Minibinder mutants against a DUF2007 domain-containing protein from Nitrospirota

Target sequence: MNGEWVQLLITFDPLEAEMIKDLLESGGIPVVLRSSKVSPYPVNIGKIGEIKVLVKKEDQEAAEEFLREDSHSTGS

Starting binder sequence: SSEEEEERFRRFIRILERVMRLLRRAFKRGKASRKFVERQARRLRDELEAVGISPEELEELIRELARRNGLSPSQTEFIIAVFLEELFGEED

Backbone model:
């Protein structure tokens, strides 16, 4: 397991996490999902069910471009 | 129980809309193969069973949510065909 894994994004939807992993891997980018299963405290509500989508540091820019849906202008 | 049914329906709508957005990305990148779309449909099986809607209702929801999220009519019909087959086709 060489290389550094960096956080690409966070989601609270396990279905979305699996779909993003599936999409990135279809493009040749390895993905690791790390989930936070339970928090007993309300202060961690934003982290309950949090799933981190991790990619290798060398793949971060490619993965971000692959998932980019925001377009300033799609043109024609 | 009526409130629970409504909450299950709203959850399903949110999930389905996120799926449409993912499929839009997949289409933009040339990765929305039939197998890819089939896998996404299968991931929704449990949520669909929980909400208990008809094939016709699912079709209408997909058409509306796909349109709102930038999928073309042809992409939308493709998604509908695959989803209905995977989720309402013979499973037994």
């Amino acid at each position: 397991m060489n290389g550094e894994w960096v956080q690409l994004l966070i989601t609270f939807d396990p279905l979305e996490a699996e779909m993003i992993k599936d999409l990135l891997e279809s493009g040749g980018i390895p993905v690791v999902l790390r989930s936070s299963k339970v928090s007993p405290y309300p202060v961690n509500i934003g982290k309950i069910g949090e799933i981190k989508v991790l990619v290798k540091k060398e793949d971060q820019e490619a993965a971000e471009e692959f998932l980019r849906e925001d377009s300033h202008s799609t043109g024609s | 129980s009526s409130e629970e049914e409504e909450e299950r329906f709203r959850r399903f709508i949110r999930i389905l809309e996120r799926v449409m957005r993912l499929l839009r990305r997949a289409f933009k990148r040339g990765k929305a193969s039939r197998k890819f779309v089939e896998r996404q449909a299968r991931r929704l099986r449990d949520e669909l069973e929980a909400v208990g809607i008809s094939p016709e209702e699912l079709e209408e929801l997909i058409r509306e949510l796909a349109r709102r999220n930038g999928l073309s009519p042809s992409q939308t019909e493709f998604i509908i065909a695959v989803f209905l087959e995977e989720l309402f086709g013979e499973e037994d």

Every structure and every effect on binding described here comes from computation, not from experiment.

Mutant 1. K28R, in the binder's first helix, leaves predicted affinity about the same as that of the starting design. Lys28 only grazes target Arg68 and Glu69, and the arginine makes similarly faint contact with target Asp70. A few contacts drop out elsewhere, including that of binder Leu22 with target Ile20. Exchanging one long, positive side chain for another at the rim seems to matter little, and the starting design remains the running best.

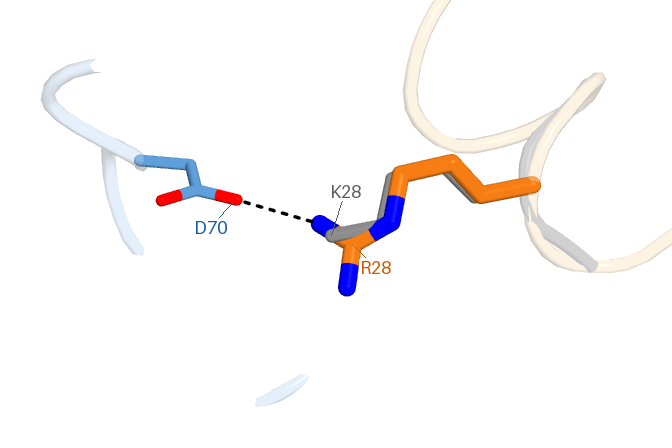
K28R near target Asp70, with the old binder laid onto the new pose, the old side chain in gray, the new one in orange and target residues in blue. Throughout, dashed lines are the polar contacts of just the one model drawn; the text counts only contacts that most of the models share.

Mutant 2. With R18Y in helix 1 and R43E in helix 2, the binder ranks worse. In the running best, Arg18 forms salt bridges with target Asp13 and Glu16, while Arg43 lies against target Glu18 and Met19 and pairs with Glu18 and Asp22. The mutant has no reliable pose, so its contacts are unknown. A glutamate facing this acidic patch could be repelled, but the two mutations cannot be judged separately. Neither is kept.

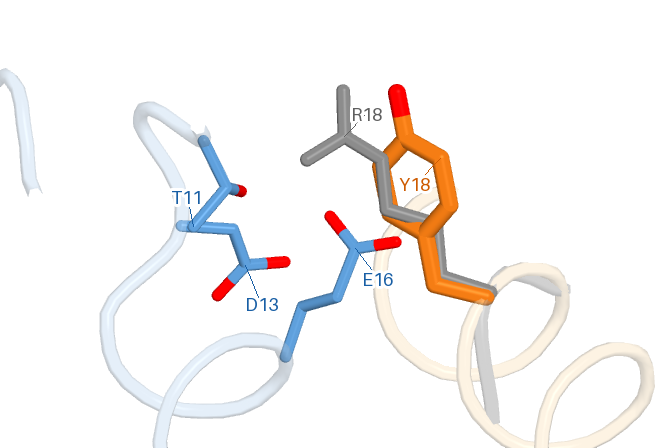
R18Y laid onto the earlier design's pose, with target Thr11, Asp13 and Glu16.

Mutant 3. R18H and R43Q, at the same two sites, give lower predicted affinity. Again the complex cannot be modelled with confidence. Histidine and glutamine are shorter than arginine and largely or wholly uncharged, so the pair probably gives up the salt bridges of both helices without supplying much in return. The running best is unchanged.

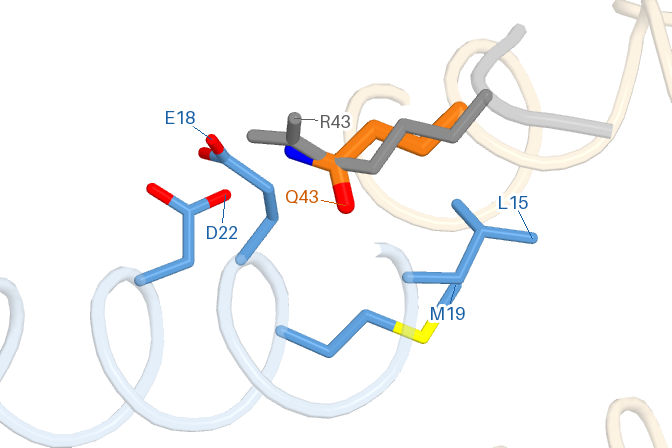
R43Q beside target Leu15, Glu18, Met19 and Asp22.

Mutant 4. R39K, in helix 2, makes no real difference to the ranking. Arg39 forms a salt bridge with target Asp22, and lysine keeps that bridge while also resting against the aspartate. Either positive side chain appears to serve here. The binder keeps Arg39.

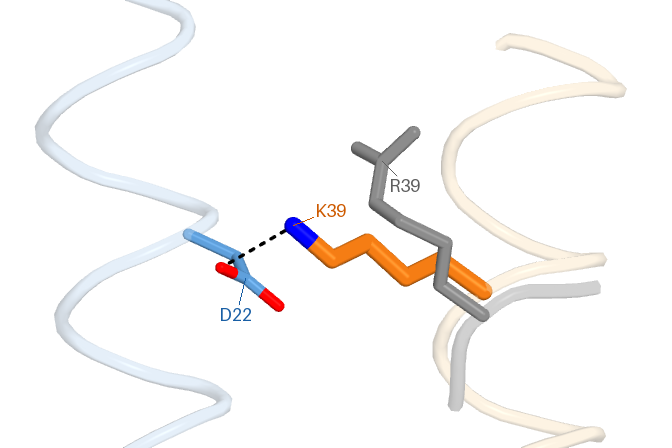
R39K beside target Asp22.

Mutant 5. Q40N and R43L together, both in helix 2, rank worse than the running best. Gln40 lies against target Met19 and hydrogen-bonds to Asp22, which Arg43 also engages. Asparagine may be too short to make that bond, and leucine cannot form a salt bridge. With no dependable pose for the mutant, these remain guesses, and both mutations are dropped.

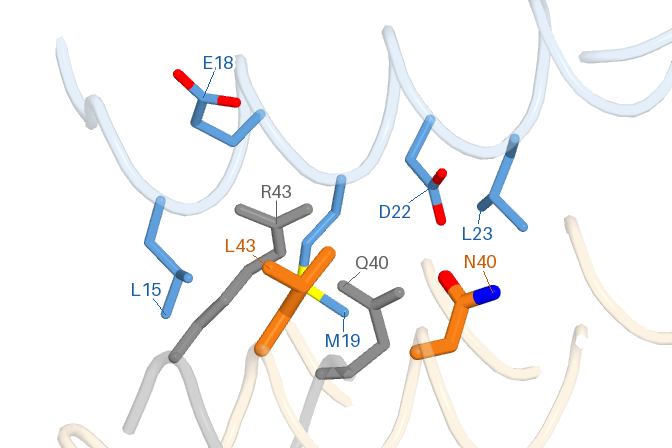
Q40N and R43L with target Leu15, Glu18, Met19, Asp22 and Leu23.

Mutant 6. For F36M, also in helix 2, predicted affinity is lower. The ring of Phe36 sits against target Asp22 and Leu23, whereas the methionine mutant finds no convincing pose. Methionine is hydrophobic too, but its flexible chain may be a poor substitute for a broad, rigid ring. Phe36 stays.

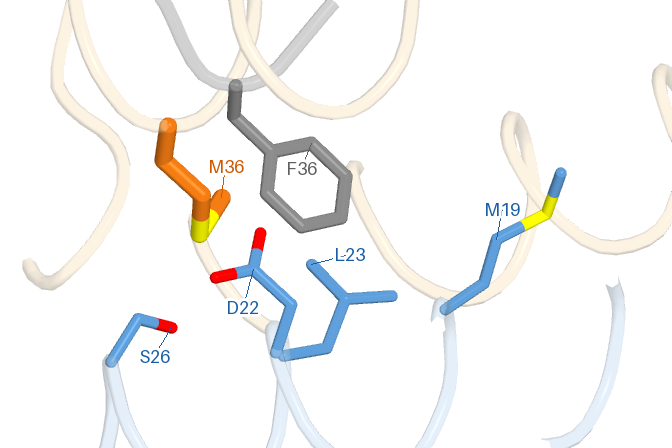
F36M with target Met19, Asp22, Leu23 and Ser26.

Mutant 7. R25I, in helix 1, ranks far better. Arg25 lies against target Glu69 without forming a salt bridge. Isoleucine keeps that contact and adds packing against target Leu23 and Leu67. Binder Lys28 also gains a hydrogen bond to the backbone of target Arg68, while binder Arg43 loses its bridge to Glu18. The likely explanation is that this site is a hydrophobic patch, which a compact, branched side chain covers better than a charged one. This mutant becomes the running best.

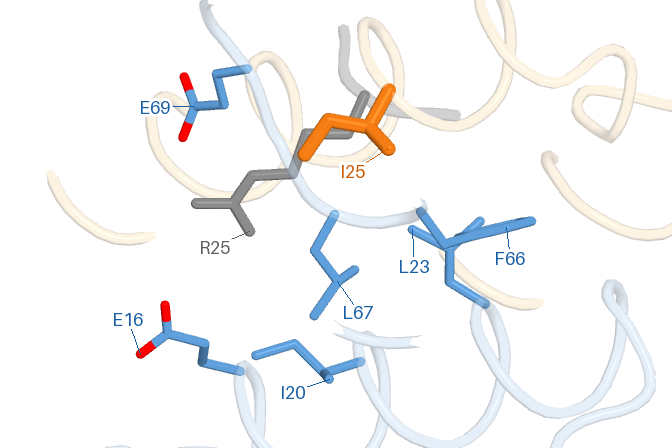
R25I among target Glu16, Ile20, Leu23, Phe66, Leu67 and Glu69.

Mutant 8. Adding Q40I in helix 2 lowers predicted affinity. The hydrogen bond from Gln40 to target Asp22 gives way to isoleucine packing on target Met19. Binder Arg43 regains its bridge to Glu18 but no longer packs on Met19 or Asp22, and binder Leu44 also comes away from Met19. In this setting the new hydrophobic contact seems not to make up for the lost bond and the disturbed neighbors. The running best keeps Gln40.

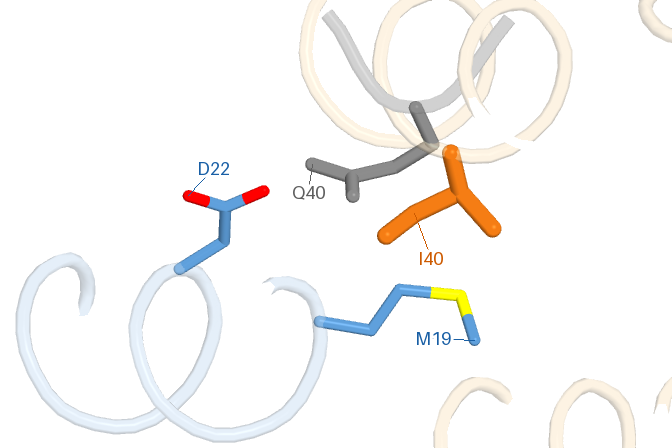
Q40I beside target Met19 and Asp22.

Mutant 9. With R18F in helix 1 and N69R in helix 3, predicted affinity is higher. Arg18 lies against target Glu16 and forms a salt bridge with it. Phenylalanine gives up the bridge but still touches Glu16, and extends onto target Met19 and Ile20. Binder Asn69 has no steady contact with the target, and its replacement arginine only brushes target Glu69. The added hydrophobic packing is a plausible source of the gain, but an extra positive charge near an acidic surface could also help, and neither mutation is isolated. Both join Ile25 in the running best.

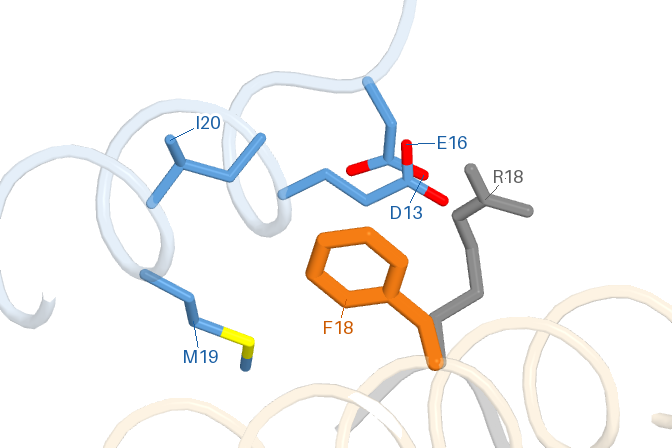
R18F with target Asp13, Glu16, Met19 and Ile20.

Mutant 10. F36L, in helix 2, ranks far worse. Phe36 covers target Asp22 and Leu23, but leucine reaches only Asp22. Binder Arg39 loses its salt bridge to that aspartate, and binder Arg43 stops packing on it. New contacts, from binder Ile15 to target Met19 and from binder Ile25 and Lys31 to target Phe66, do not compensate. Together with the methionine result, this suggests that the ring is needed to span the site and may steady the neighboring arginines. The mutation is discarded.

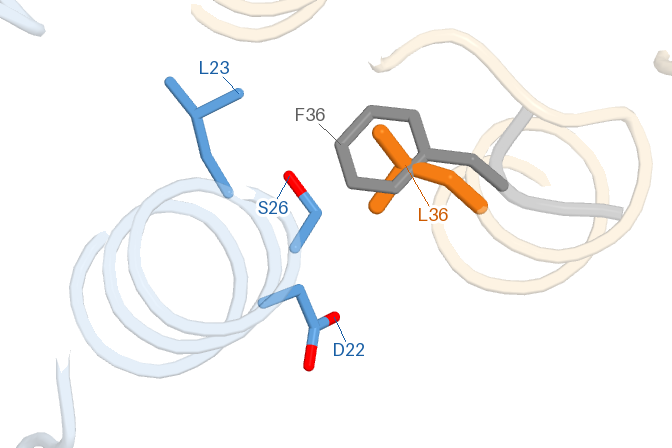
F36L with target Asp22, Leu23 and Ser26.

Mutant 11. Q40I, now made alongside Phe18 and Arg69, ranks about level with the running best. Once more, a hydrogen bond to target Asp22 is traded for packing on target Met19. This time binder Arg43 and Leu44 hold their packing, Arg43 adds a bridge to target Glu18, and binder Phe36 picks up target Ser26. The cost of this trade apparently depends on the surrounding residues, but it brings no gain in either background. Gln40 stays.

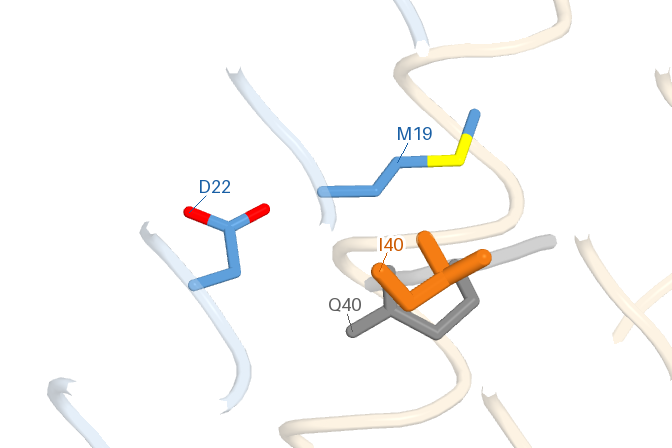
Q40I in the Phe18 and Arg69 background, beside target Met19 and Asp22.

Mutant 12. After S2P, at the start of helix 1, predicted affinity is essentially unchanged. Neither serine nor proline makes steady contact with the target. Proline disrupts the middle of a helix but is usually tolerated in its first turn, which fits this result. It is not carried forward.

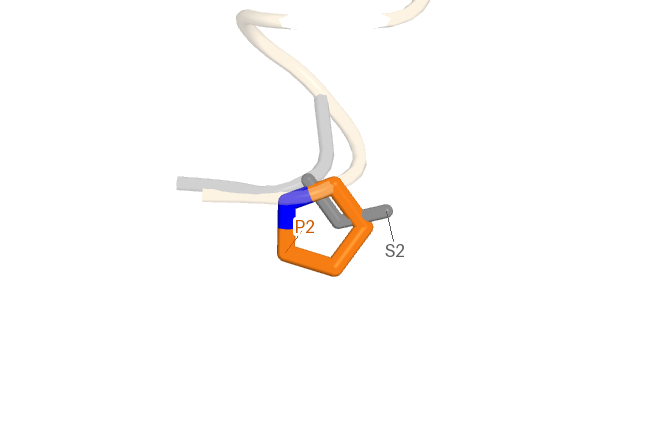
S2P, with no target residue close enough to be drawn.

Mutant 13. F18L in helix 1, combined with E47D in helix 2, gives much lower predicted affinity. Leucine keeps the contacts of Phe18 with target Glu16 and Met19 but misses Ile20. Glu47 rests on target Leu15, which the shorter aspartate hardly reaches. Binder Arg43 also loses its packing on target Asp22, and binder Leu44 its packing on Met19. Both side chains shrink, which probably loosens this end of the interface, though the share of each is unknown. The running best stands.

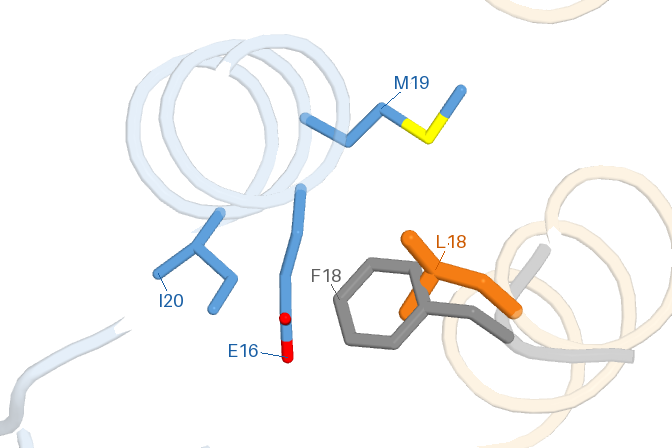
F18L with target Glu16, Met19 and Ile20.

Mutant 14. R43M, in helix 2, leaves the ranking about where it was. Methionine lies against target Glu18, Met19 and Asp22 just as arginine does, but without the salt bridge to Asp22. Binder Ile15 gains contact with target Met19, and binder Ile25 and Lys31 with target Phe66. The long, unbranched shape may therefore matter more than the charge, and the poor results of mutants 2, 3 and 5 are unlikely to reflect loss of this charge alone. Arg43 is retained.

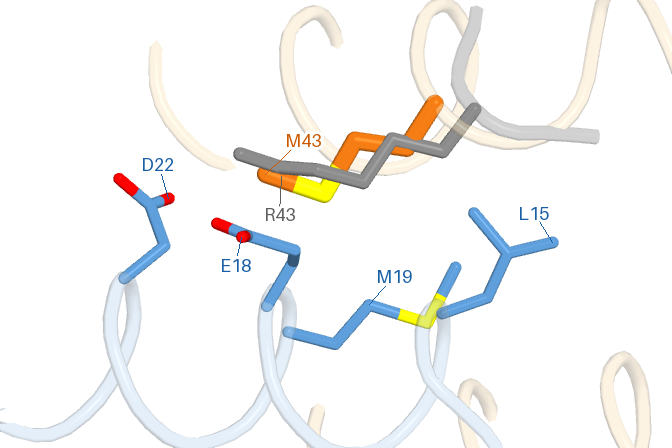
R43M with target Leu15, Glu18, Met19 and Asp22.

Mutant 15. With K31Y, in the loop between the first two helices, the binder ranks worse. Lys31 touches target Ser26, while tyrosine touches Ser26, Gly27 and Phe66, and binder Ile25 gains contact with Phe66 as well. The contacts do not explain the drop, but they show that touching more of the target need not improve a prediction. The running best keeps Lys31.

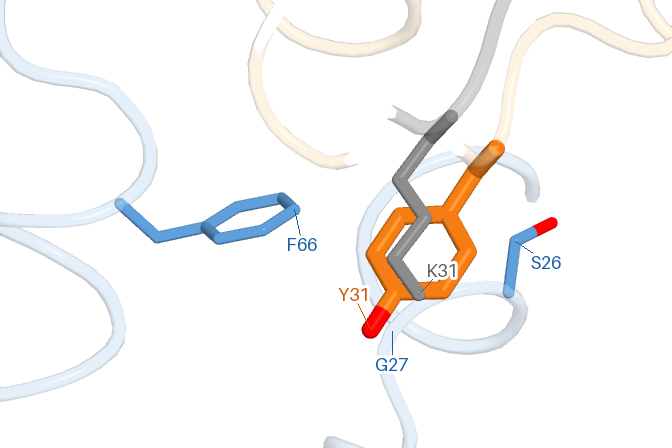
K31Y with target Ser26, Gly27 and Phe66.

Mutant 16. For F36Y with L44Y, both in helix 2, predicted affinity is far lower. In the running best, Phe36 lies on target Asp22 and Leu23, and Leu44 on target Met19. The mutant yields no trustworthy pose. A hydroxyl at position 36 might be buried without a partner, or a ring at position 44 might crowd the interface, but the pair does not show which is responsible. Neither is kept.

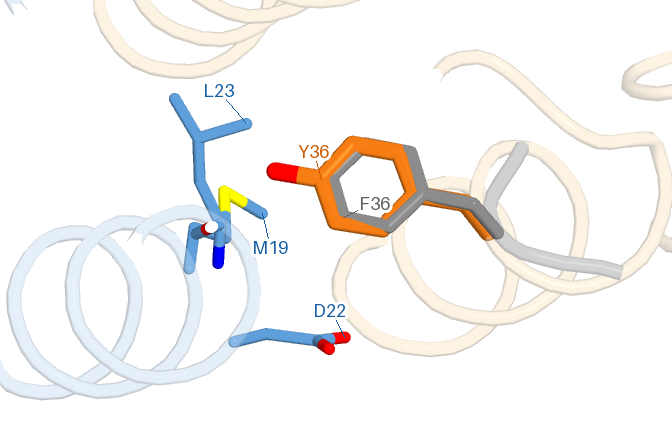
F36Y laid onto the earlier design's pose, with target Met19, Asp22 and Leu23.

The best design overall is mutant 9, which carries R18F, R25I and N69R. It ranks far better than the starting design, and its interface is predicted with confidence.

Final binder sequence: SSEEEEERFRRFIRILEFVMRLLRIAFKRGKASRKFVERQARRLRDELEAVGISPEELEELIRELARRRGLSPSQTEFIIAVFLEELFGEED

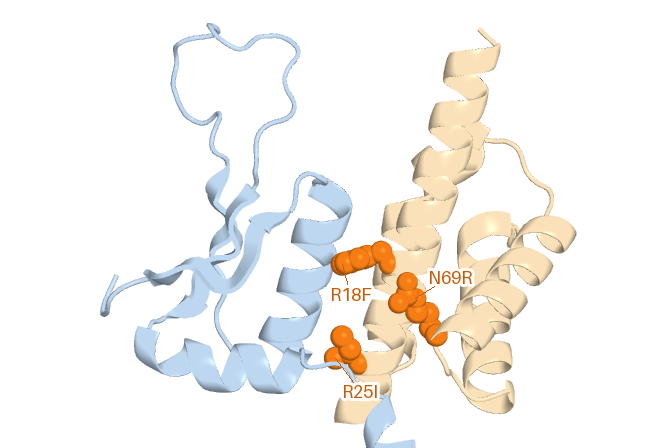
The whole final complex, with the target in pale blue, the binder in pale orange and the side chains that differ from the start as orange spheres.

The predictions favor a binder that covers the hydrophobic strip formed by target Leu15, Met19, Ile20, Leu23 and Leu67. The clearest preferences are for a branched hydrophobic residue, isoleucine, at binder position 25 against target Leu23 and Leu67, and for phenylalanine at position 36 against target Asp22 and Leu23. Phenylalanine at position 18, reaching target Met19 and Ile20, also looks favorable, although its evidence comes only from paired mutations. Binder Ile15, Val19, Leu22, Leu44 and Glu47 complete the modelled packing.

Around that strip, the models favor positive or polar side chains facing the target's acidic residues. Target Asp22 is met by arginine or lysine at binder position 39, glutamine at 40 and a long side chain, arginine or methionine, at 43. In the final model, binder Arg11 pairs with target Asp13, Arg21 with Glu69, Arg24 and Lys28 with Asp70, and Arg29 with Glu65, though most of these pairings are untested by mutation.

The predictions argue against arginine at binder position 25, leucine or methionine at 36, and tyrosine at 31. They also disfavor shortening positions 18 and 47 together, placing tyrosines at both 36 and 44, and pairing a shorter residue at 43 with a polar replacement at 18 or with asparagine at 40.